Interviewer: The target is an HTH cro/C1-type domain-containing protein, with this sequence: MRTRIKEFRARHDLTQVDLTRMVNVRRETIVFLEKGEYNPPLKLAAKISYQFHEPIEVVFLFDSDELH

The starting binder is a nanobody, numbered sequentially along its chain: QVQLVESGGGLVQAGASLRLSCAASGSISSIYILSMGWYRQAPGKQRELVAAIGGGGRYTNYADSVKGRFTISRDRAKNMVYLQMNSLKPEDTAVYYCNFEYYTDDGRDESWGQGTQVTVSS

This is the structural model for those sequences.
């Protein structure tokens, strides 16, 4: 999975620490998500996308191989 | 829901090695692990990150003071997280805590162990 979290954070002038506070996770979790460590739980993905005012599918991009 | 038990601490001389173990038990199959890590707290100081490994096991993060000396690893099958500590210094003296951050059906949660003492003498 690829994410646009770093792009949208920059657009909203948010640090990783700011985002962690907004969605109640540790900074390491945001760092790992931005690196593509794993697919997040749906609720976490929704909380992050809500802060950016974007649909989940705009922020979290599945590779076609993941959907087959 | 998840219980963590640390082991492997002790008193050693500077330059020695220790391996800390964190055994996870309980509702492991029903959680979505976000990160696992080791934190430490020396007397009079705040608890600080030592090393973390992501829930997928691919990415790690280390405090600058331990880079090149400490290695975090995971045995997914045994629900174990390890911290290999080499070239120990007196500054590494602290209580070391294991932490899991995870999601349940009720949302974000975390578990801490009770800690294991590491003392490094000169």
């Amino acid at each position: 999975m690829r994410t646009r979290i770093k792009e949208f954070r920059a657009r909203h002038d948010l640090t990783q620490v700011d985002l962690t506070r907004m969605v109640n996770v540790r900074r390491e979790t945001i760092v790992f998500l931005e690196k593509g460590e794993y697919n997040p739980p749906l609720k976490l993905a929704a909380k992050i996308s809500y802060q950016f005012h974007e649909p989940i599918e705009v922020v979290f991009l599945f590779d076609s191989d993941e959907l087959h | 829901q998840v219980q963590l038990v640390e082991s492997g601490g002790g008193l050693v001389q500077a330059g020695a090695s220790l391996r800390l173990s964190c055994a996870a038990s309980g509702s492991i199959s029903s959680i979505y692990i976000l990160s696992m890590g080791w934190y430490r707290q020396a007397p009079g100081k705040q608890r600080e990150l030592v090393a973390a490994i992501g829930g997928g096991g691919r990415y790690t993060n280390y405090a600058d003071s331990v880079k090149g000396r400490f290695t975090i690893s995971r045995d997914r099958a045994k629900n174990m997280v390890y911290l290999q500590m080499n070239s120990l210094k007196p500054e590494d003296t602290a209580v070391y805590y294991c932490n899991f951050e995870y999601y349940t059906d009720d949302g974000r949660d975390e578990s801490w162990g009770q800690g294991t003492q590491v003392t490094v003498s000169s």

Designer: Every structure and outcome here comes from computed models of the complex, and none is measured.

Interviewer: What does G54M, in the binder's CDR2, do?

Designer: The modelled interaction gets weaker. Glycine only grazes the target's F32 and E37, and with methionine the nanobody has no reliable placement on the target. A lightly touching glycine can look like an empty space to fill, but this one may have no room for a long side chain. The starting design remains the running best.

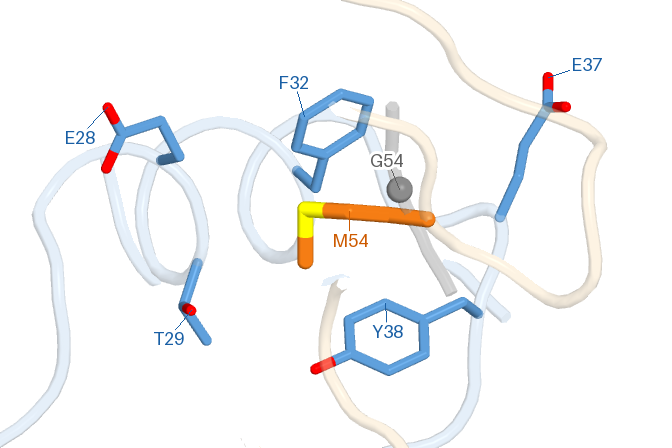
G54M is shown near target E28, T29, F32, E37 and Y38, with the old side chain gray, the new one orange and the target's residues blue. Here and below, any dashes link polar atoms that lie close in one sampled model; a bond that most other predictions lack is treated as absent in the text.

Interviewer: How does the mutant with L34W in CDR1 fare?

Designer: It has a weaker modelled interaction. Leucine sits against the target's T29, Y38, P41 and L44, while its backbone hydrogen-bonds to Y38. Tryptophan gives no dependable binding arrangement. It is hydrophobic too, but its broad, rigid rings probably fit this patch less well.

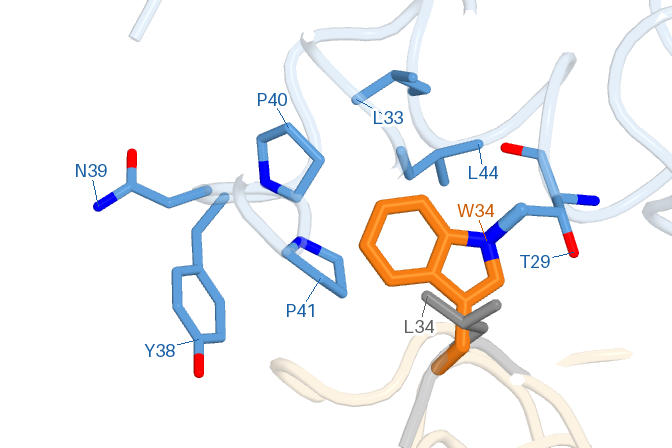
L34W is shown with target T29, Y38, P41 and L44.

Interviewer: And Y103K, in CDR3?

Designer: That swap weakens the modelled interaction. The tyrosine rests on the target's P41 and L44, sharing that nonpolar surface with the binder's L34. The lysine mutant cannot be placed with confidence. A flexible, charged chain is plausibly a poor substitute for a flat ring there.

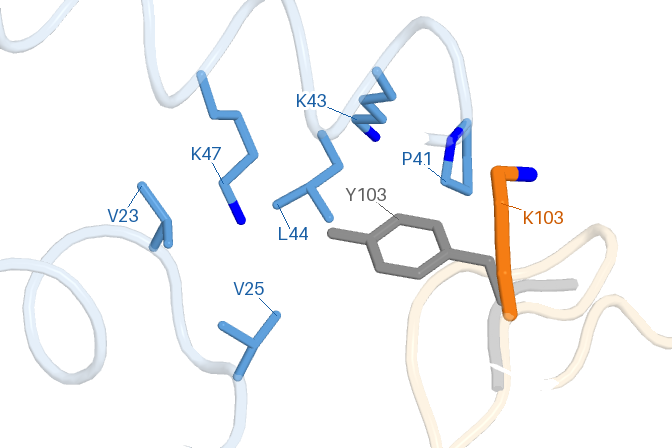
Y103K appears beside target P41, K43, L44 and K47.

Interviewer: What about R108V, in the same loop?

Designer: The modelled interaction comes out weaker. The binder's arginine lies close to the target's R26, so removing a positive charge might have seemed helpful. Yet the valine mutant has no convincing docked position, and the contacts don't explain the loss.

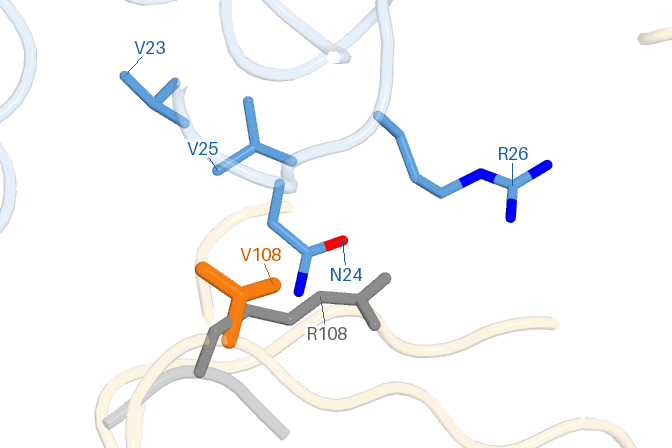
R108V is drawn with target V23, N24, V25 and R26.

Interviewer: Back in CDR2, what happens with G56F?

Designer: The modelled interaction stays about the same. Phenylalanine keeps the glycine's backbone hydrogen bond to the target's E37 and adds packing against E37 and Y38. There is room for a side chain, then, though some cost of the bulky ring may offset the added contact. The swap is not kept.

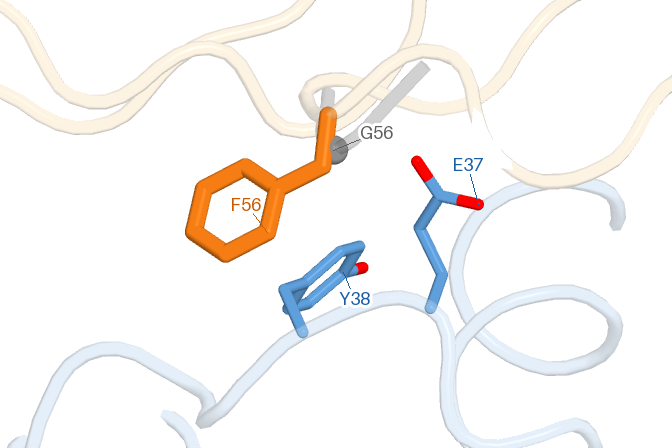
G56F is shown next to target E37 and Y38.

Interviewer: What does Y103Q do in CDR3?

Designer: It makes the modelled interaction weaker. The ring that covered the target's P41 and L44 is gone, and the predicted complex becomes uncertain. Glutamine is neutral, so charge alone is unlikely to explain the earlier lysine result. Both mutants lack tyrosine's broad packing face.

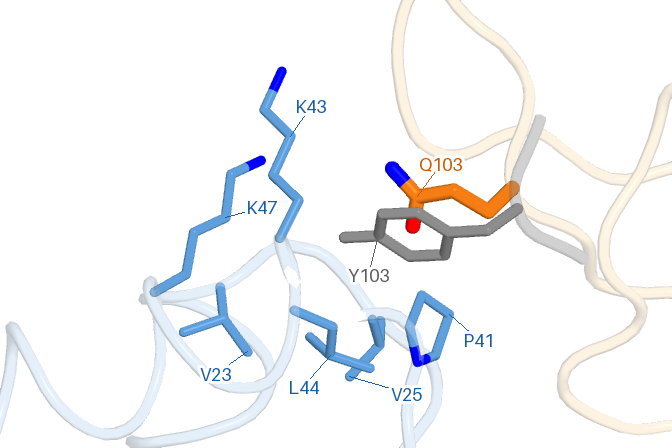
Y103Q is shown with target V25, P41, K43 and L44.

Interviewer: And arginine at that position, Y103R?

Designer: Again the modelled interaction weakens, and no trustworthy arrangement emerges. Arginine is large and has a flat end, but that end is charged and strongly hydrated. Together with lysine and glutamine, it suggests that the target's P41 and L44 prefer an aromatic surface to a flexible polar chain.

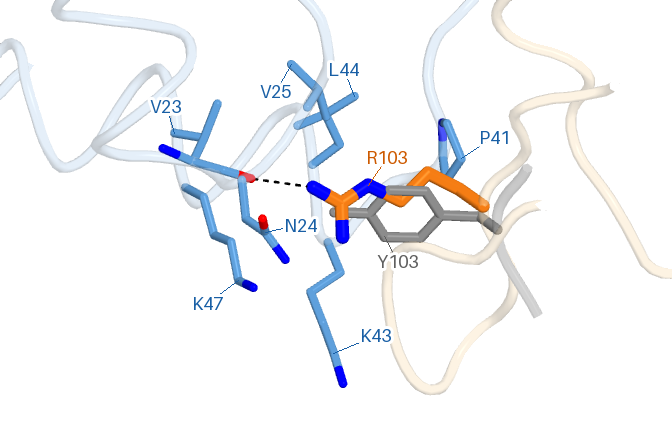
Y103R appears with target P41, K43, L44 and K47.

Interviewer: How does G55I, in CDR2, turn out?

Designer: The modelled interaction is weaker than in the running best. Glycine just brushes the target's E37 and Y38, and the isoleucine mutant's position is too uncertain to assign contacts. Isoleucine branches right beside the backbone, so it may crowd the loop or restrict its shape.

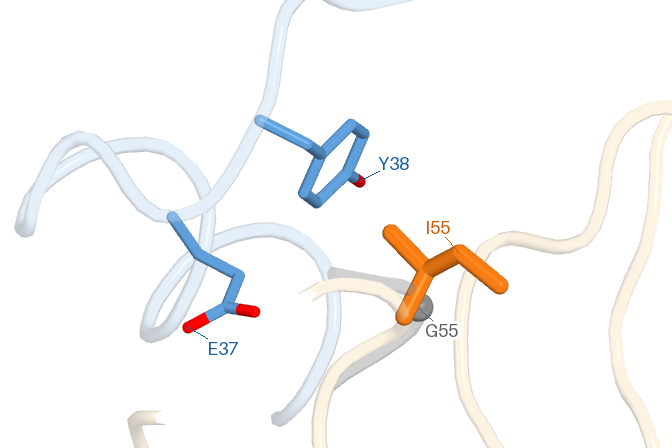
G55I is drawn beside target E37 and Y38.

Interviewer: What about G55M?

Designer: This mutant also has a weaker modelled interaction. The light touch on the target's E37 and Y38 gives way to an unresolved binding mode. Methionine is unbranched and flexible, so branching cannot be the whole story. The loop more likely depends on glycine's small size or backbone freedom.

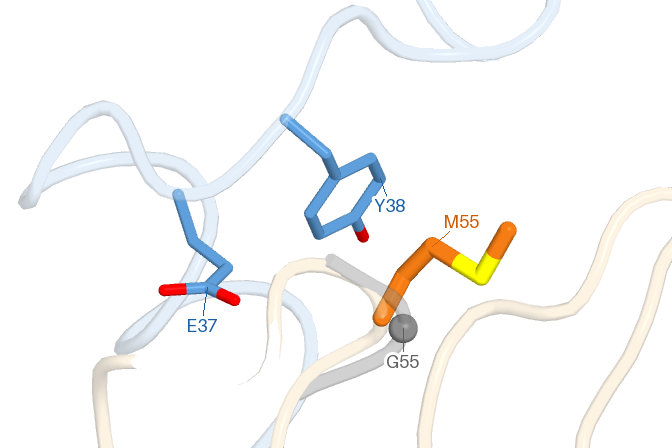
G55M is shown alongside target E37 and Y38.

Interviewer: In CDR1, what comes of L34F?

Designer: A weaker modelled interaction. Leucine's fit among the target's T29, Y38, P41 and L44 has no reliable counterpart in the mutant. Phenylalanine is smaller than tryptophan, but it is still a rigid ring. I infer that this patch selects for shape as well as hydrophobicity.

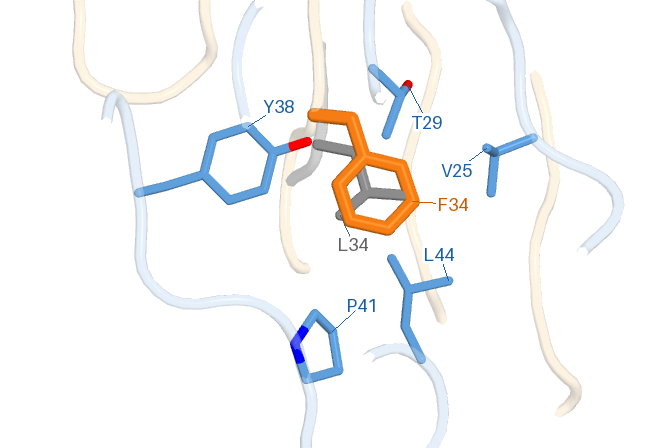
L34F appears among target V25, T29, Y38, P41 and L44.

Interviewer: What is the effect of E101K in CDR3?

Designer: The modelled interaction gets weaker. Glutamate lies against the target's V25 and R26 and hydrogen-bonds to T29 and the backbone of R26. The lysine mutant has no well-defined placement. Its side chain cannot accept hydrogen bonds and would bring positive charge toward R26, either of which could account for the result.

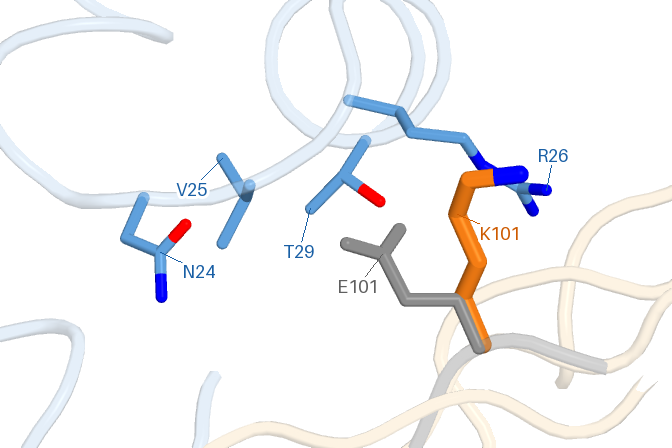
The E101K mutant is laid onto the earlier design's pose, with target N24, V25, R26 and T29.

Interviewer: And I53L, in CDR2?

Designer: It leaves the modelled interaction essentially unchanged. Isoleucine and leucine both make only glancing contact with the target's F32, so moving the branch point probably alters little at the interface. The starting design is still the running best.

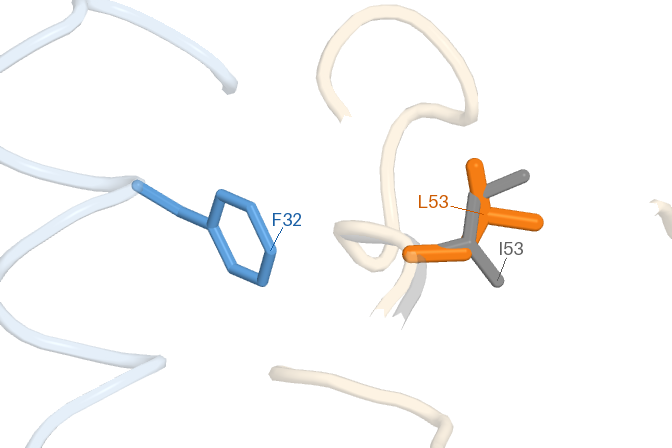
I53L is shown near target F32.

Interviewer: What does G56A do in that loop?

Designer: The modelled interaction gets stronger, and this mutant becomes the running best. Alanine retains the backbone hydrogen bond to the target's E37 and adds packing against E37 and Y38. Phenylalanine reaches the same residues without a gain, so a methyl group may supply the useful contact without the cost of bulk.

Elsewhere, the binder's R108 gains contact with the target's N24. The hydrogen bonds from binder R58 to the target's E37 backbone and from binder N99 to the target's R26 are lost.

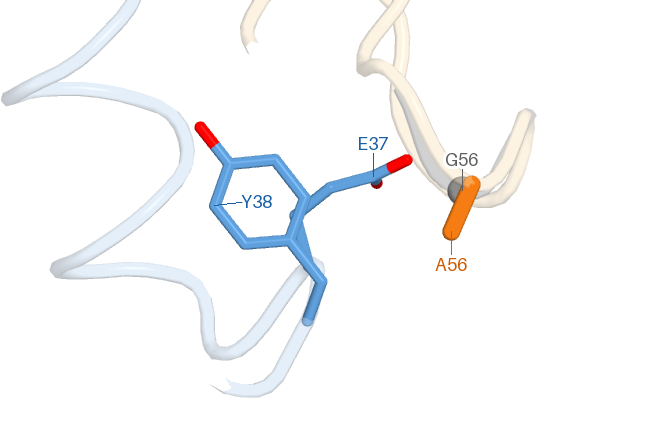
G56A is drawn with target E37 and Y38.

Interviewer: With G56A carried forward, how does L34N in CDR1 fare?

Designer: The modelled interaction becomes much weaker, and the complex is no longer reliably predicted. Asparagine is close to leucine in size, but its polar amide is presumably a poor partner for the target's Y38, P41 and L44. With the aromatic swaps, this suggests that the position needs both a nonpolar side chain and a leucine-like shape.

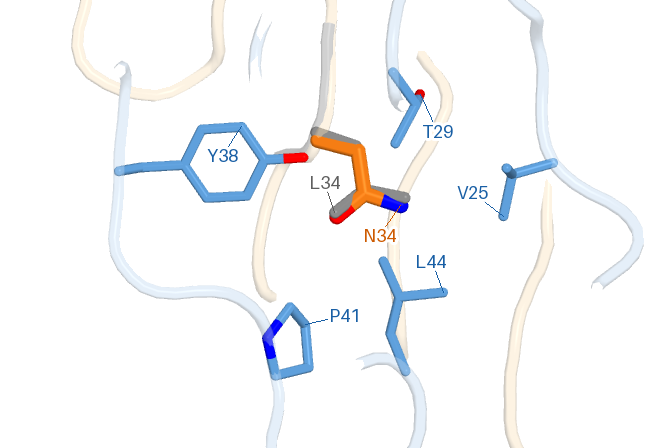
L34N is shown among target V25, T29, Y38, P41 and L44.

Interviewer: What about G57L, in CDR2?

Designer: That swap greatly weakens the modelled interaction. Glycine's backbone hydrogen-bonds to the target's E37, as do the backbones of binder residues 56, 58 and 59. With leucine there is no credible placement to inspect. The side chain may collide with the target or distort the turn that holds E37.

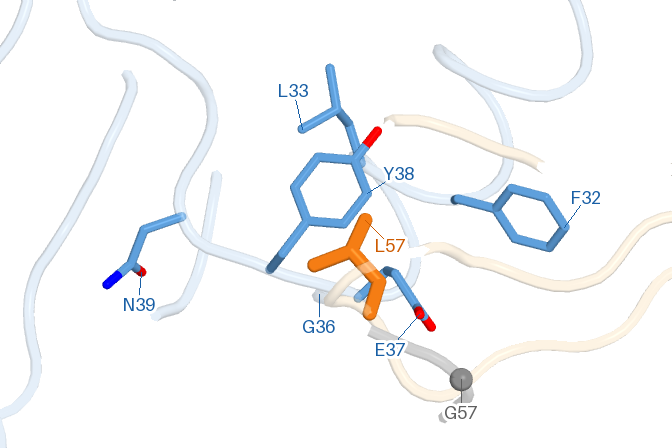
The G57L mutant is laid onto the earlier design's pose, with target F32, G36, E37 and Y38.

Interviewer: What happens with N99T, in CDR3?

Designer: The modelled interaction gets much stronger. In the running best, asparagine scarcely reaches the target's R26, whereas threonine both hydrogen-bonds to it and packs against it. A hydroxyl and a methyl on a short branched side chain seem well suited to arginine, which offers polar groups as well as a surface to lean on.

The gain comes even though the binder's Y39 loses its hydrogen bond and packing with R26, and the binder's Y59 loses its hydrogen bond to the target's K35 backbone. N99T joins G56A in the running best.

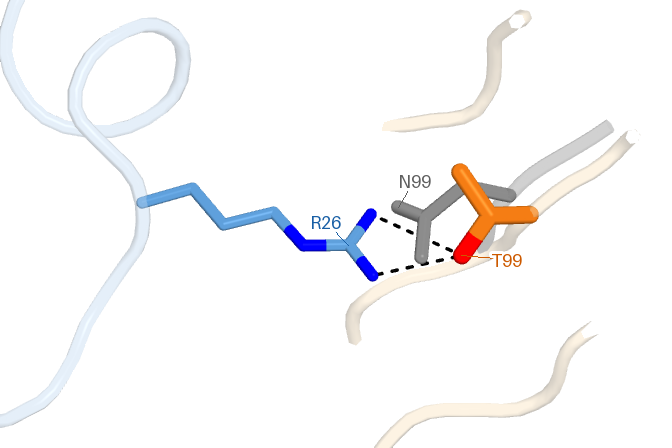
N99T is shown beside target R26.

Interviewer: On that background, what does R108L in CDR3 do?

Designer: It weakens the modelled interaction, so arginine stays. In the running best, the binder's R108 hydrogen-bonds to the backbone of the target's N24, despite lying near the positive R26. Leucine gives up that bond and rests against the target's V25. The lost bond may matter, but valine also fares worse in the starting design, where that bond is absent. The contacts therefore don't fully explain the preference for arginine.

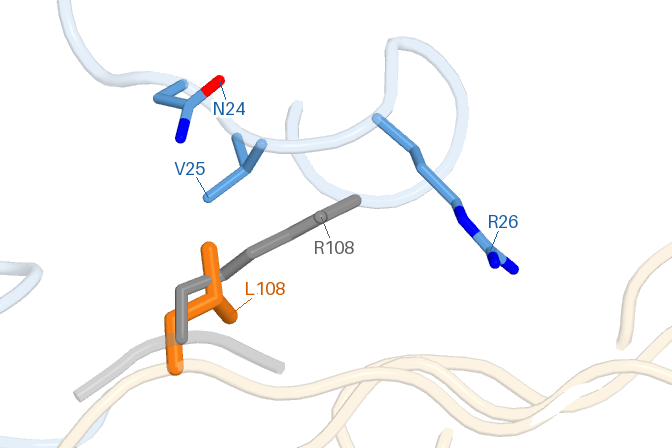
R108L appears with target N24, V25 and R26.

Interviewer: And Y32F, in the binder's CDR1?

Designer: The modelled interaction grows stronger, and the swap is kept. Tyrosine lies against the target's Y38 and P41 and hydrogen-bonds to the backbone of its N39. Phenylalanine preserves the packing without that bond. Perhaps the hydroxyl costs more to remove from water than its bond repays, though the contacts alone don't account for the gain.

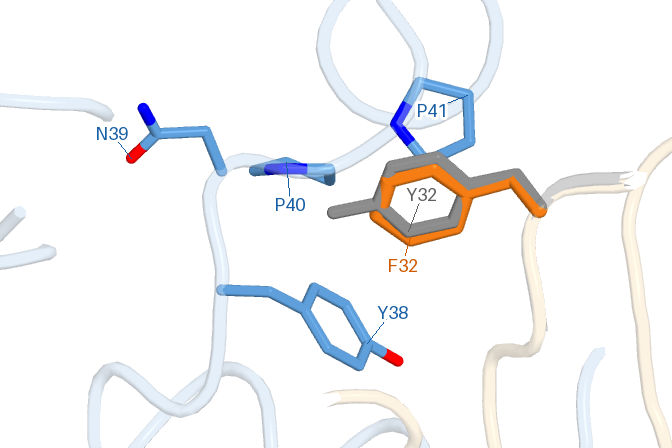
The binder's Y32F is shown with target Y38, N39, P40 and P41.

Interviewer: Which design comes out best overall?

Designer: The one carrying Y32F, G56A and N99T. Its modelled interaction is much stronger than the starting design's, and its interface is predicted with confidence. Its sequence is: QVQLVESGGGLVQAGASLRLSCAASGSISSIFILSMGWYRQAPGKQRELVAAIGGAGRYTNYADSVKGRFTISRDRAKNMVYLQMNSLKPEDTAVYYCTFEYYTDDGRDESWGQGTQVTVSS

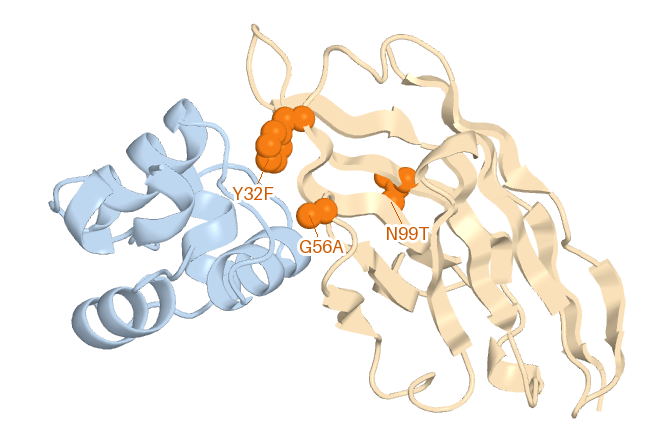
The whole final complex is shown with the target pale blue, the binder pale orange and the side chains changed by Y32F, G56A and N99T as orange spheres.

Interviewer: So what does this target want from a binder?

Designer: The predictions favor closely fitted nonpolar cover over the target's Y38, P41 and L44. The binder supplies it with phenylalanine at 32, leucine at 34 and tyrosine at 103.

Around the target's E37, they favor a compact CDR2 that hydrogen-bonds through the backbone of residues 56 to 59, with alanine at 56 and glycine at 54, 55 and 57. Nearby, the binder's S35, A52, Y59 and N61 lie against the target's F32, although no swap tests them.

At the target's R26, they favor a small hydrogen-bonding side chain with acidic neighbors. The binder's T99 bonds to and packs against that arginine, E101 bonds to its backbone and to the target's T29, and the binder's E110, also untested, forms a salt bridge with R26 in the final model.

The predictions argue against aromatic or polar replacements at binder position 34, flexible polar chains at 103, bulk at 54, 55 or 57, and a positive charge at 101. They also favor keeping R108 over valine or leucine, despite the like charge nearby. Here, the predicted gains come from small adjustments to side chains already at the interface.